# Minibinder variants against a bacterial DUF664 domain-containing protein

The target was a bacterial DUF664 domain-containing protein: MKPEATTNRRGFIKTTATLATGLTALPAIMMAADRAVEDGIHIIGPKEGFSPQVGTLVSMMNWMRETVLRSVKGMKMEELDYLHDPKSNTIGAMLLHLAATEAYYQGNTFEGLREFKDKAKWSVPMSLGDEGRKIIKGHDLAYYVDILRETREKTLAELRRRDDKWLMTVDPKFFGGQPTNNYCKWFHVVEHESNHNGQIKWIKGRLPGAAGGGD

The starting design was a 68-residue minibinder: MSYEDPDSEDYEIVLMFAKSFYADHTGSSDDEEIKEYMKEIIEFAKENGAKDASDAKSLVMRFAEENI

This is the structural model for those sequences.
Amino acid sequence: MKPEATTNRRGFIKTTATLATGLTALPAIMMAADRAVEDGIHIIGPKEGFSPQVGTLVSMMNWMRETVLRSVKGMKMEELDYLHDPKSNTIGAMLLHLAATEAYYQGNTFEGLREFKDKAKWSVPMSLGDEGRKIIKGHDLAYYVDILRETREKTLAELRRRDDKWLMTVDPKFFGGQPTNNYCKWFHVVEHESNHNGQIKWIKGRLPGAAGGGD
Amino acid sequence: MSYEDPDSEDYEIVLMFAKSFYADHTGSSDDEEIKEYMKEIIEFAKENGAKDASDAKSLVMRFAEENI
């Protein structure tokens, strides 16, 4: 049998098409920056209060976060705590993990840290595993959404102080052992949310009673 | 190497990233499977000249993309 699974490039298609389209629109982005930009969630480009490329990143962050929040809207604690496989992660754990990942990149890109500034807060949400399954449970949706919002507010406060030069600053050895700029690190935060949102939606469709109500 | 010692902070830094990317790629956080995955990551890191935890950590994403 032919091993077709070994050549599947789903992530490539997603990433390449989006990035190429966004980059080729630079003249339109400059024109949008000269006029009041629509604040719609599907407008990718400069945002007021940010340097042009930083604002473009923020617009991507906004859309991806909105998709995650839509996926979990109205979820009850039992759904957030549902463990579809004894070795998997709950939806609640994944939400907290998104915040932990963002917090890691706050320390790494804004402060040059190798590890979390607050390890006690973030280590388990980052690593998950048996300890994650043991301690990340028993919270309503607001608990997770509030942490996501608070973490994002810190990111945005810092990004308002940064410019496109900072965004292009290169860590000579990060992802894949390769040169990686702050833009790529924060784009990873964005695509990471998309990845886990896919997992969340997959679980959502398989919640007990999902045949019409698991949403 | 310091990232090879399971009792070291360097090992824990690499492990944290390994667990995160394993969850990203598989939807699983099976600690026993991750122990085996971690052995493979350490070998991959050594093969690619990783000198410390920072080097090894930087290679975790590539390992996941190539092997999961």

All structures and effects on binding reported here were computed, and none was measured.

(1) With tryptophan in place of binder Phe21 and tyrosine in place of Ser28, predicted affinity rose sharply. Trp21, in helix 1, kept the contact with target His188 and also reached Phe175. In the following loop, Tyr28 exchanged serine's hydrogen bond to the target's Lys87 backbone for packing against His84, Asp85, Lys87 and Ser88. Both larger side chains probably buried more surface, and they were carried forward together as the running best.

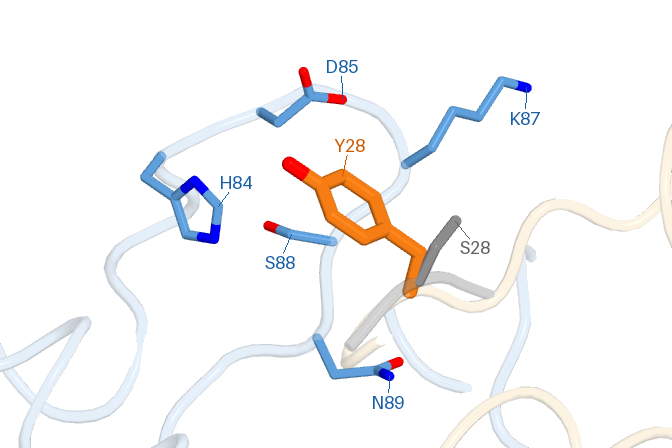
Tyrosine (new, orange) in place of Ser28 (old, gray), with target His84, Asp85, Lys87, Ser88 and Asn89 (blue). These views use one predicted model apiece and draw its polar contacts as dashes; the text goes by what most predictions agree on, which may be fewer bonds.

(2) Introducing valine in place of Asp24 and phenylalanine in place of Tyr28 decreased predicted affinity. Val24, in helix 1, lost hydrogen bonds to target His192, Asn195 and His196. Phe28 retained tyrosine's packing partners, although binder Gly27 lost its backbone hydrogen bond to target Asn89. Either mutation could have been responsible.

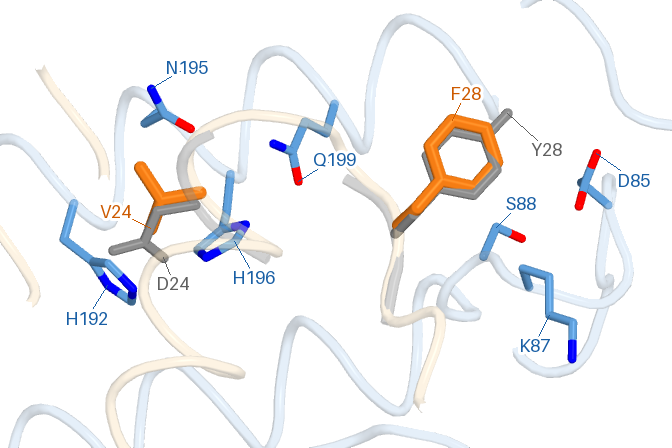
Valine in place of Asp24 and phenylalanine in place of Tyr28, with target residues including Lys87, His192 and His196.

(3) Here threonine in place of Asp31 was examined, and modelled binding was diminished. Aspartate, in helix 2, had rested against target Gly129 and Asp130 and hydrogen-bonded to the latter's backbone. Threonine still bonded to Asp130 but lost the packing, which apparently mattered more than relief from the neighboring negative charge.

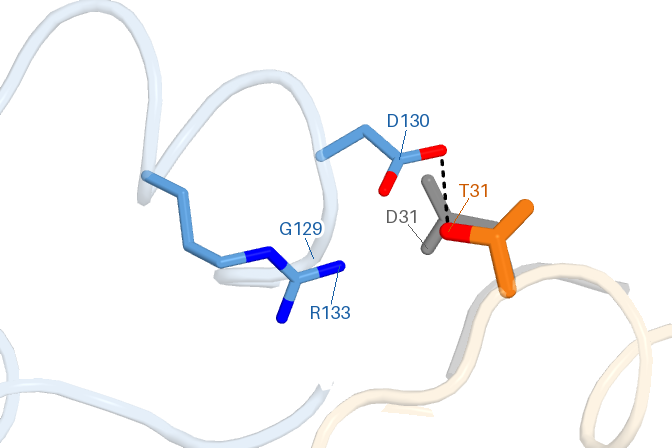
Threonine in place of Asp31, with target Gly129, Asp130 and Arg133.

(4) In predicted binding, the variant with leucine in place of Tyr28 was impaired. Leucine touched target Lys87 and Ser88 but fell short of His84 and Asp85, and a new salt bridge from binder Glu33 to target Lys87 did not compensate. The longer, flat ring seemed better suited to covering this target loop.

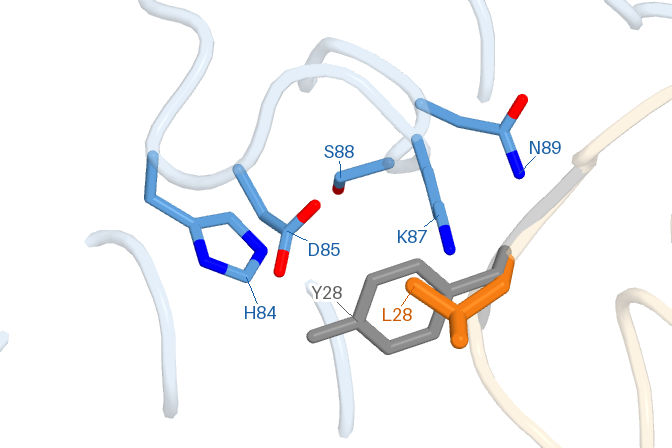
Leucine in place of Tyr28, with target His84, Asp85, Lys87, Ser88 and Asn89.

(5) Glutamate in place of Asp31 was evaluated, and this binder was predicted to bind about as strongly as the running best. Glutamate reproduced the packing against target Gly129 and Asp130 and the hydrogen bond to the backbone, suggesting room for a longer acidic side chain. Asp31 was retained.

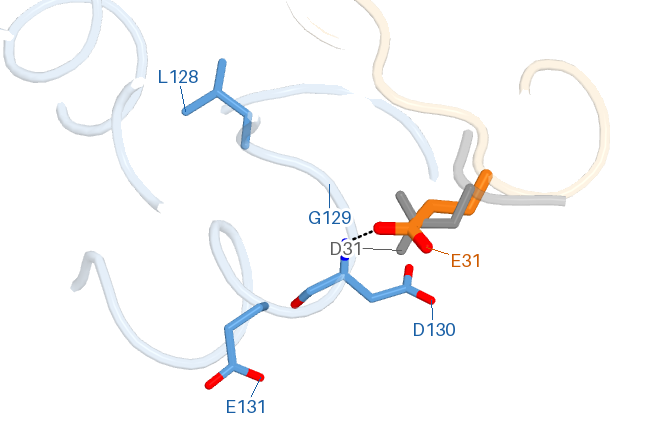
Glutamate in place of Asp31, with target Leu128, Gly129, Asp130 and Glu131.

(6) With aspartate in place of Glu9, computed affinity held steady. Glu9, in helix 1, had formed a salt bridge with target Lys119 while lying near the like-charged Glu115. The shorter aspartate made no lasting contact, so an attraction and a repulsion may have disappeared together. The mutation was not kept.

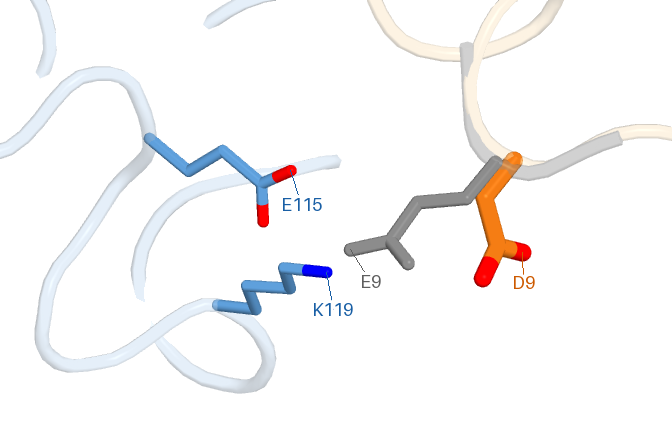
Aspartate in place of Glu9, with target Glu115 and Lys119.

(7) Introducing tyrosine in place of Thr26 lowered predicted affinity. Both residues, at the end of helix 1, only grazed target Gln199. However, binder Trp21 lost contact with target Phe175 and His188, and binder Ala23 lost its backbone hydrogen bond to target Gln199. The bulky ring may have altered how the helix sat.

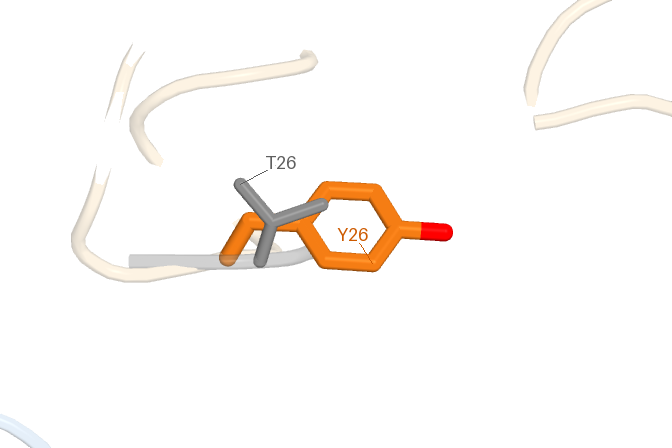
Tyrosine in place of Thr26, with no target residue near enough to be drawn.

(8) Here leucine in place of Asp24 and arginine in place of Lys57 were examined, and modelled binding was essentially unaffected. Leu24 lay against target His192, Asn195 and His196 instead of hydrogen-bonding to them. In helix 3, Arg57 traded lysine's hydrogen bond to target Tyr104 for bonds to the backbone of Lys173 and Phe174. The mutations may have been individually neutral or may have offset each other, and neither was kept.

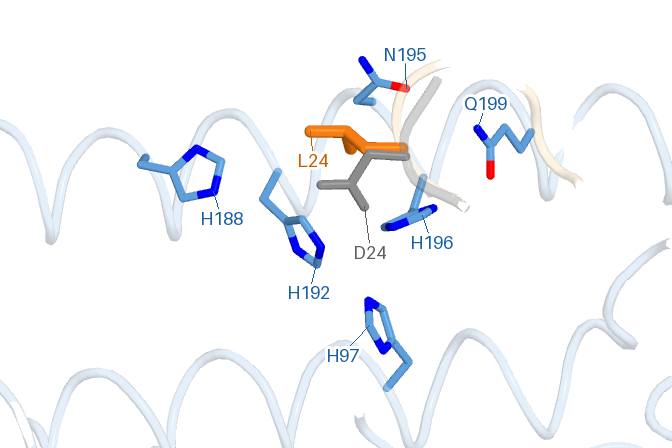
Leucine in place of Asp24, with target residues including His192, Asn195, His196 and Gln199.

(9) In predicted binding, the variant with valine in place of Ser20 was improved. Serine, in helix 1, had only brushed target His97 and Met126, whereas valine settled against Met126, plausibly a better match for that nonpolar side chain. Binder Asp24 also exchanged its hydrogen bonds to target His192 and His196 for one to Asn195. Val20 joined the running best.

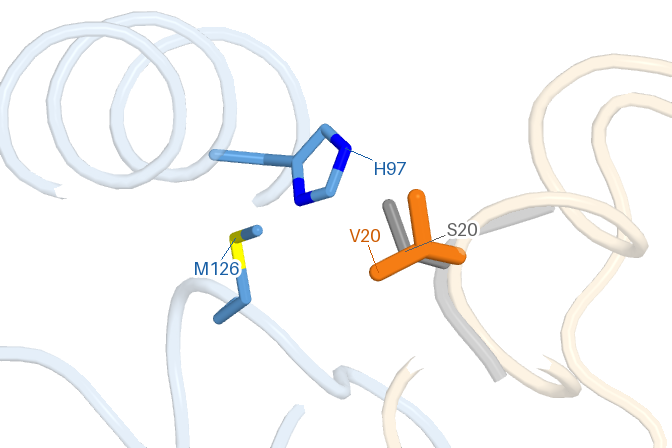
Valine in place of Ser20, with target His97 and Met126.

(10) Isoleucine in place of Phe17 and serine in place of Tyr28 were evaluated together. This binder was predicted to bind far more weakly than the running best. Ile17, in helix 1, lost the aromatic contact with target Tyr104, while Ser28 kept only a glancing contact with target Lys87. Removing the rings probably stripped packing from separate patches, in unknown shares.

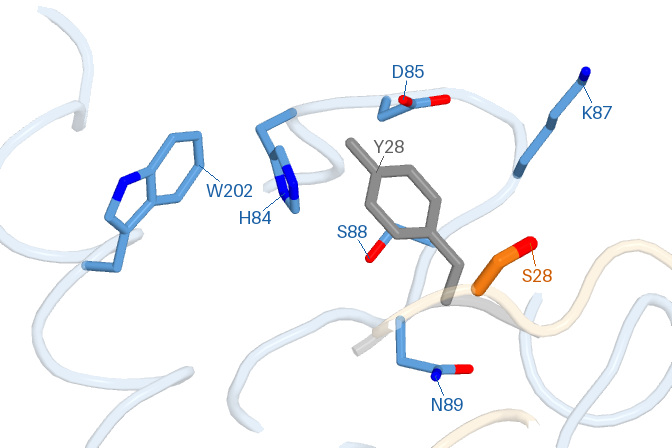
Serine in place of Tyr28, with target residues including His84, Asp85, Lys87 and Ser88.

(11) With serine in place of Tyr28 and glutamine in place of Lys57, predicted affinity fell steeply. Serine again gave up tyrosine's broad contact with the target loop, and Gln57 lost the hydrogen bond to target Tyr104. Ser28 was common to this large loss and the preceding one, which implicated it without isolating it.

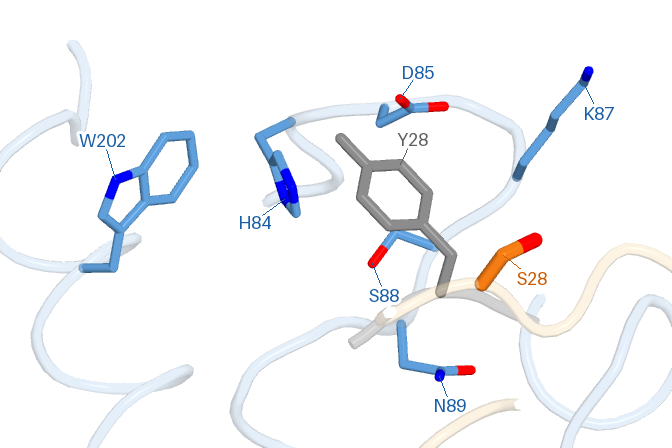
Serine in place of Tyr28, with target His84, Asp85, Lys87, Ser88, Asn89 and Trp202.

(12) Introducing glutamine in place of Glu9 left computed affinity about the same, and Glu9 stayed. The neutral amide only skimmed target Glu115 and Lys119. As with aspartate, losing the salt bridge along with the nearby repulsion appeared to cost little.

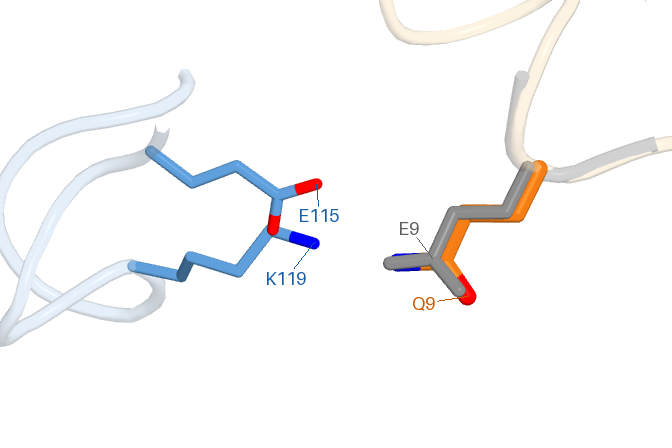
Glutamine in place of Glu9, with target Glu115 and Lys119.

(13) Here serine in place of Asp31 was examined, and predicted binding was reduced. Like threonine, serine hydrogen-bonded to target Asp130 but no longer fitted closely against it or Gly129. Binder Met16 and Lys57 also lost their respective contacts with target Met126 and Tyr104. Across the residues tried at position 31, the outcome seemed to follow packing more than charge repulsion.

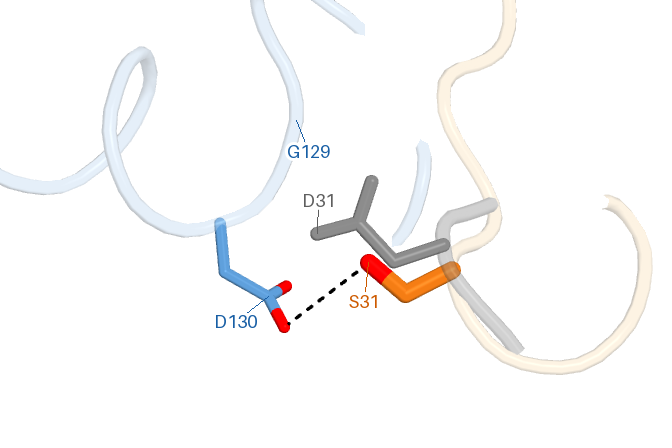
Serine in place of Asp31, with target Gly129 and Asp130.

(14) In modelled binding, the variant with tyrosine in place of Thr26 and tryptophan in place of Met61 was severely impaired. Tyr26 gained a backbone hydrogen bond to target Asn89, and Trp61, in helix 3, added target His188 to methionine's contact with Phe175. Binder Met16 parted from target Met126, but the contacts did not readily explain so large a loss. Tyr26 had already been unfavorable alone, whereas Trp61 was not tested separately.

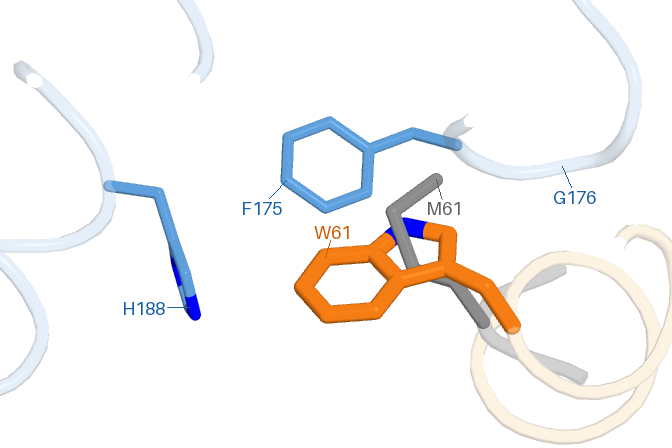
Tryptophan in place of Met61, with target Phe175, Gly176 and His188.

(15) Leucine in place of Tyr28 was evaluated again, now alongside Val20. This binder was expected to bind much more weakly than the running best. Leucine once more missed target His84 and Asp85, and binder Gly27 and Asp31 lost their respective contacts with target Asn89 and Gly129. Tyrosine may therefore also have helped position its neighbors. Why the penalty was larger this time was unclear.

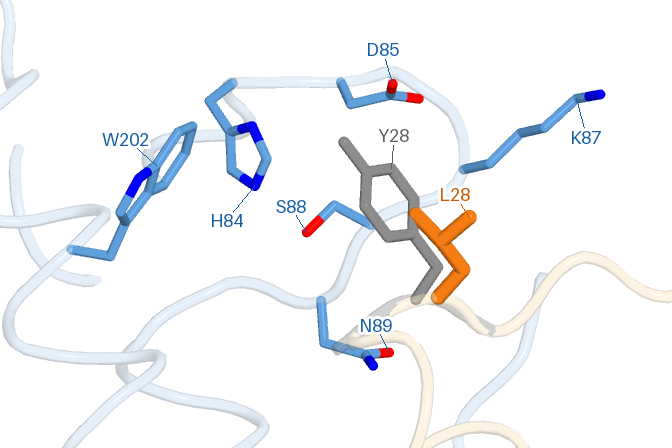
Leucine in place of Tyr28, with target residues including His84, Asp85, Lys87 and Trp202.

(16) With asparagine in place of Ser58, predicted affinity went up. Asn58, in helix 3, preserved the contact with target Phe174 and the main-chain hydrogen bond to Gly176, lost the one to Gly177, and added a bond to the Lys173 backbone. The amide's longer reach probably allowed this new bond. Asn58 joined the running best.

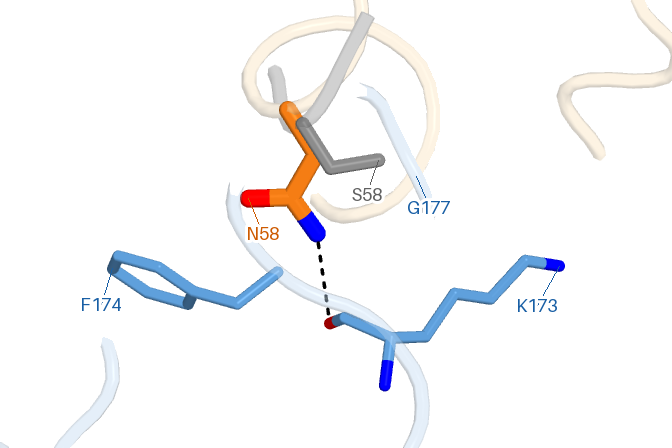
Asparagine in place of Ser58, with target Lys173, Phe174 and Gly177.

(17) Introducing valine in place of Tyr28 and phenylalanine in place of Ser29 greatly decreased predicted affinity. Val28 touched only target Lys87. Its loop neighbor Phe29 kept the backbone bonds to target Lys87 and Arg133 and reached Gly129, but lost serine's hydrogen bond to Asn89. Reduced loop coverage and the missing hydroxyl at position 29 could both have contributed.

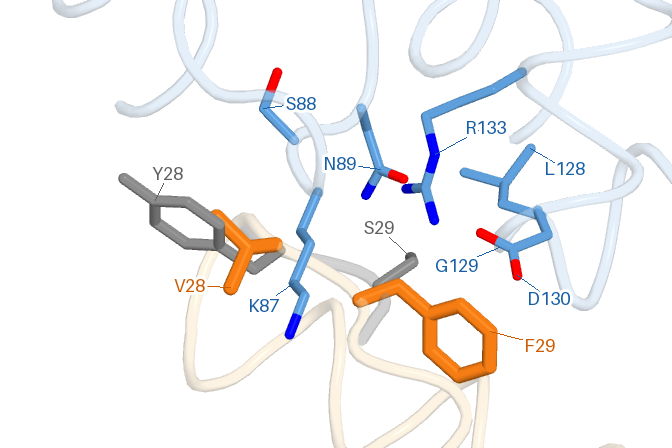
Valine in place of Tyr28 and phenylalanine in place of Ser29, with target residues including Lys87, Asn89, Gly129 and Arg133.

The best design overall was variant 16, which carried Val20, Trp21, Tyr28 and Asn58: MSYEDPDSEDYEIVLMFAKVWYADHTGYSDDEEIKEYMKEIIEFAKENGAKDASDAKNLVMRFAEENI

Its interface was modelled with confidence, and its predicted binding was far stronger than that of the starting design.

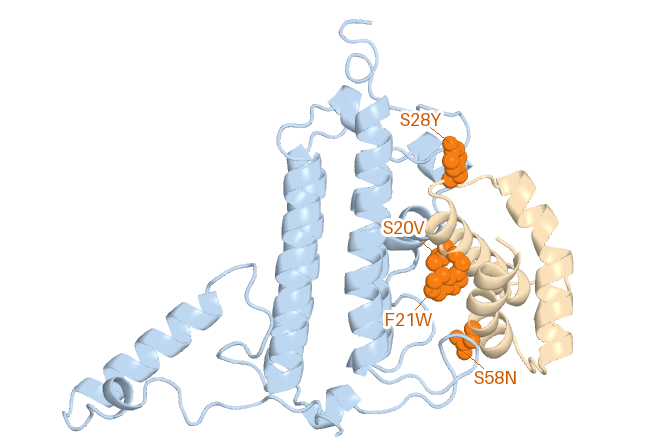
The final complex, with the target pale blue, the binder pale orange and side chains that differ from the start as orange spheres.

The predictions favored tyrosine at binder position 28, spread across target His84, Asp85, Lys87 and Ser88. In helix 1 they favored a small nonpolar residue at position 20 against target Met126. The best design also had aromatic rings at 17, against target Tyr104, and at 21, against target Phe175 and His188, although neither position was varied alone. Asparagine was preferred to serine at 58, where it bonded to the target's Lys173 backbone, and either aspartate or glutamate suited position 31, beside target Gly129 and Asp130. Position 9 tolerated the loss of its salt bridge.

The predictions disfavored smaller, nonaromatic residues at binder position 28, serine or threonine at 31, and tyrosine at 26. Val24, Phe28, Phe29, Ile17, Gln57 and Trp61 appeared only in unfavorable pairs, so the case against each remained uncertain.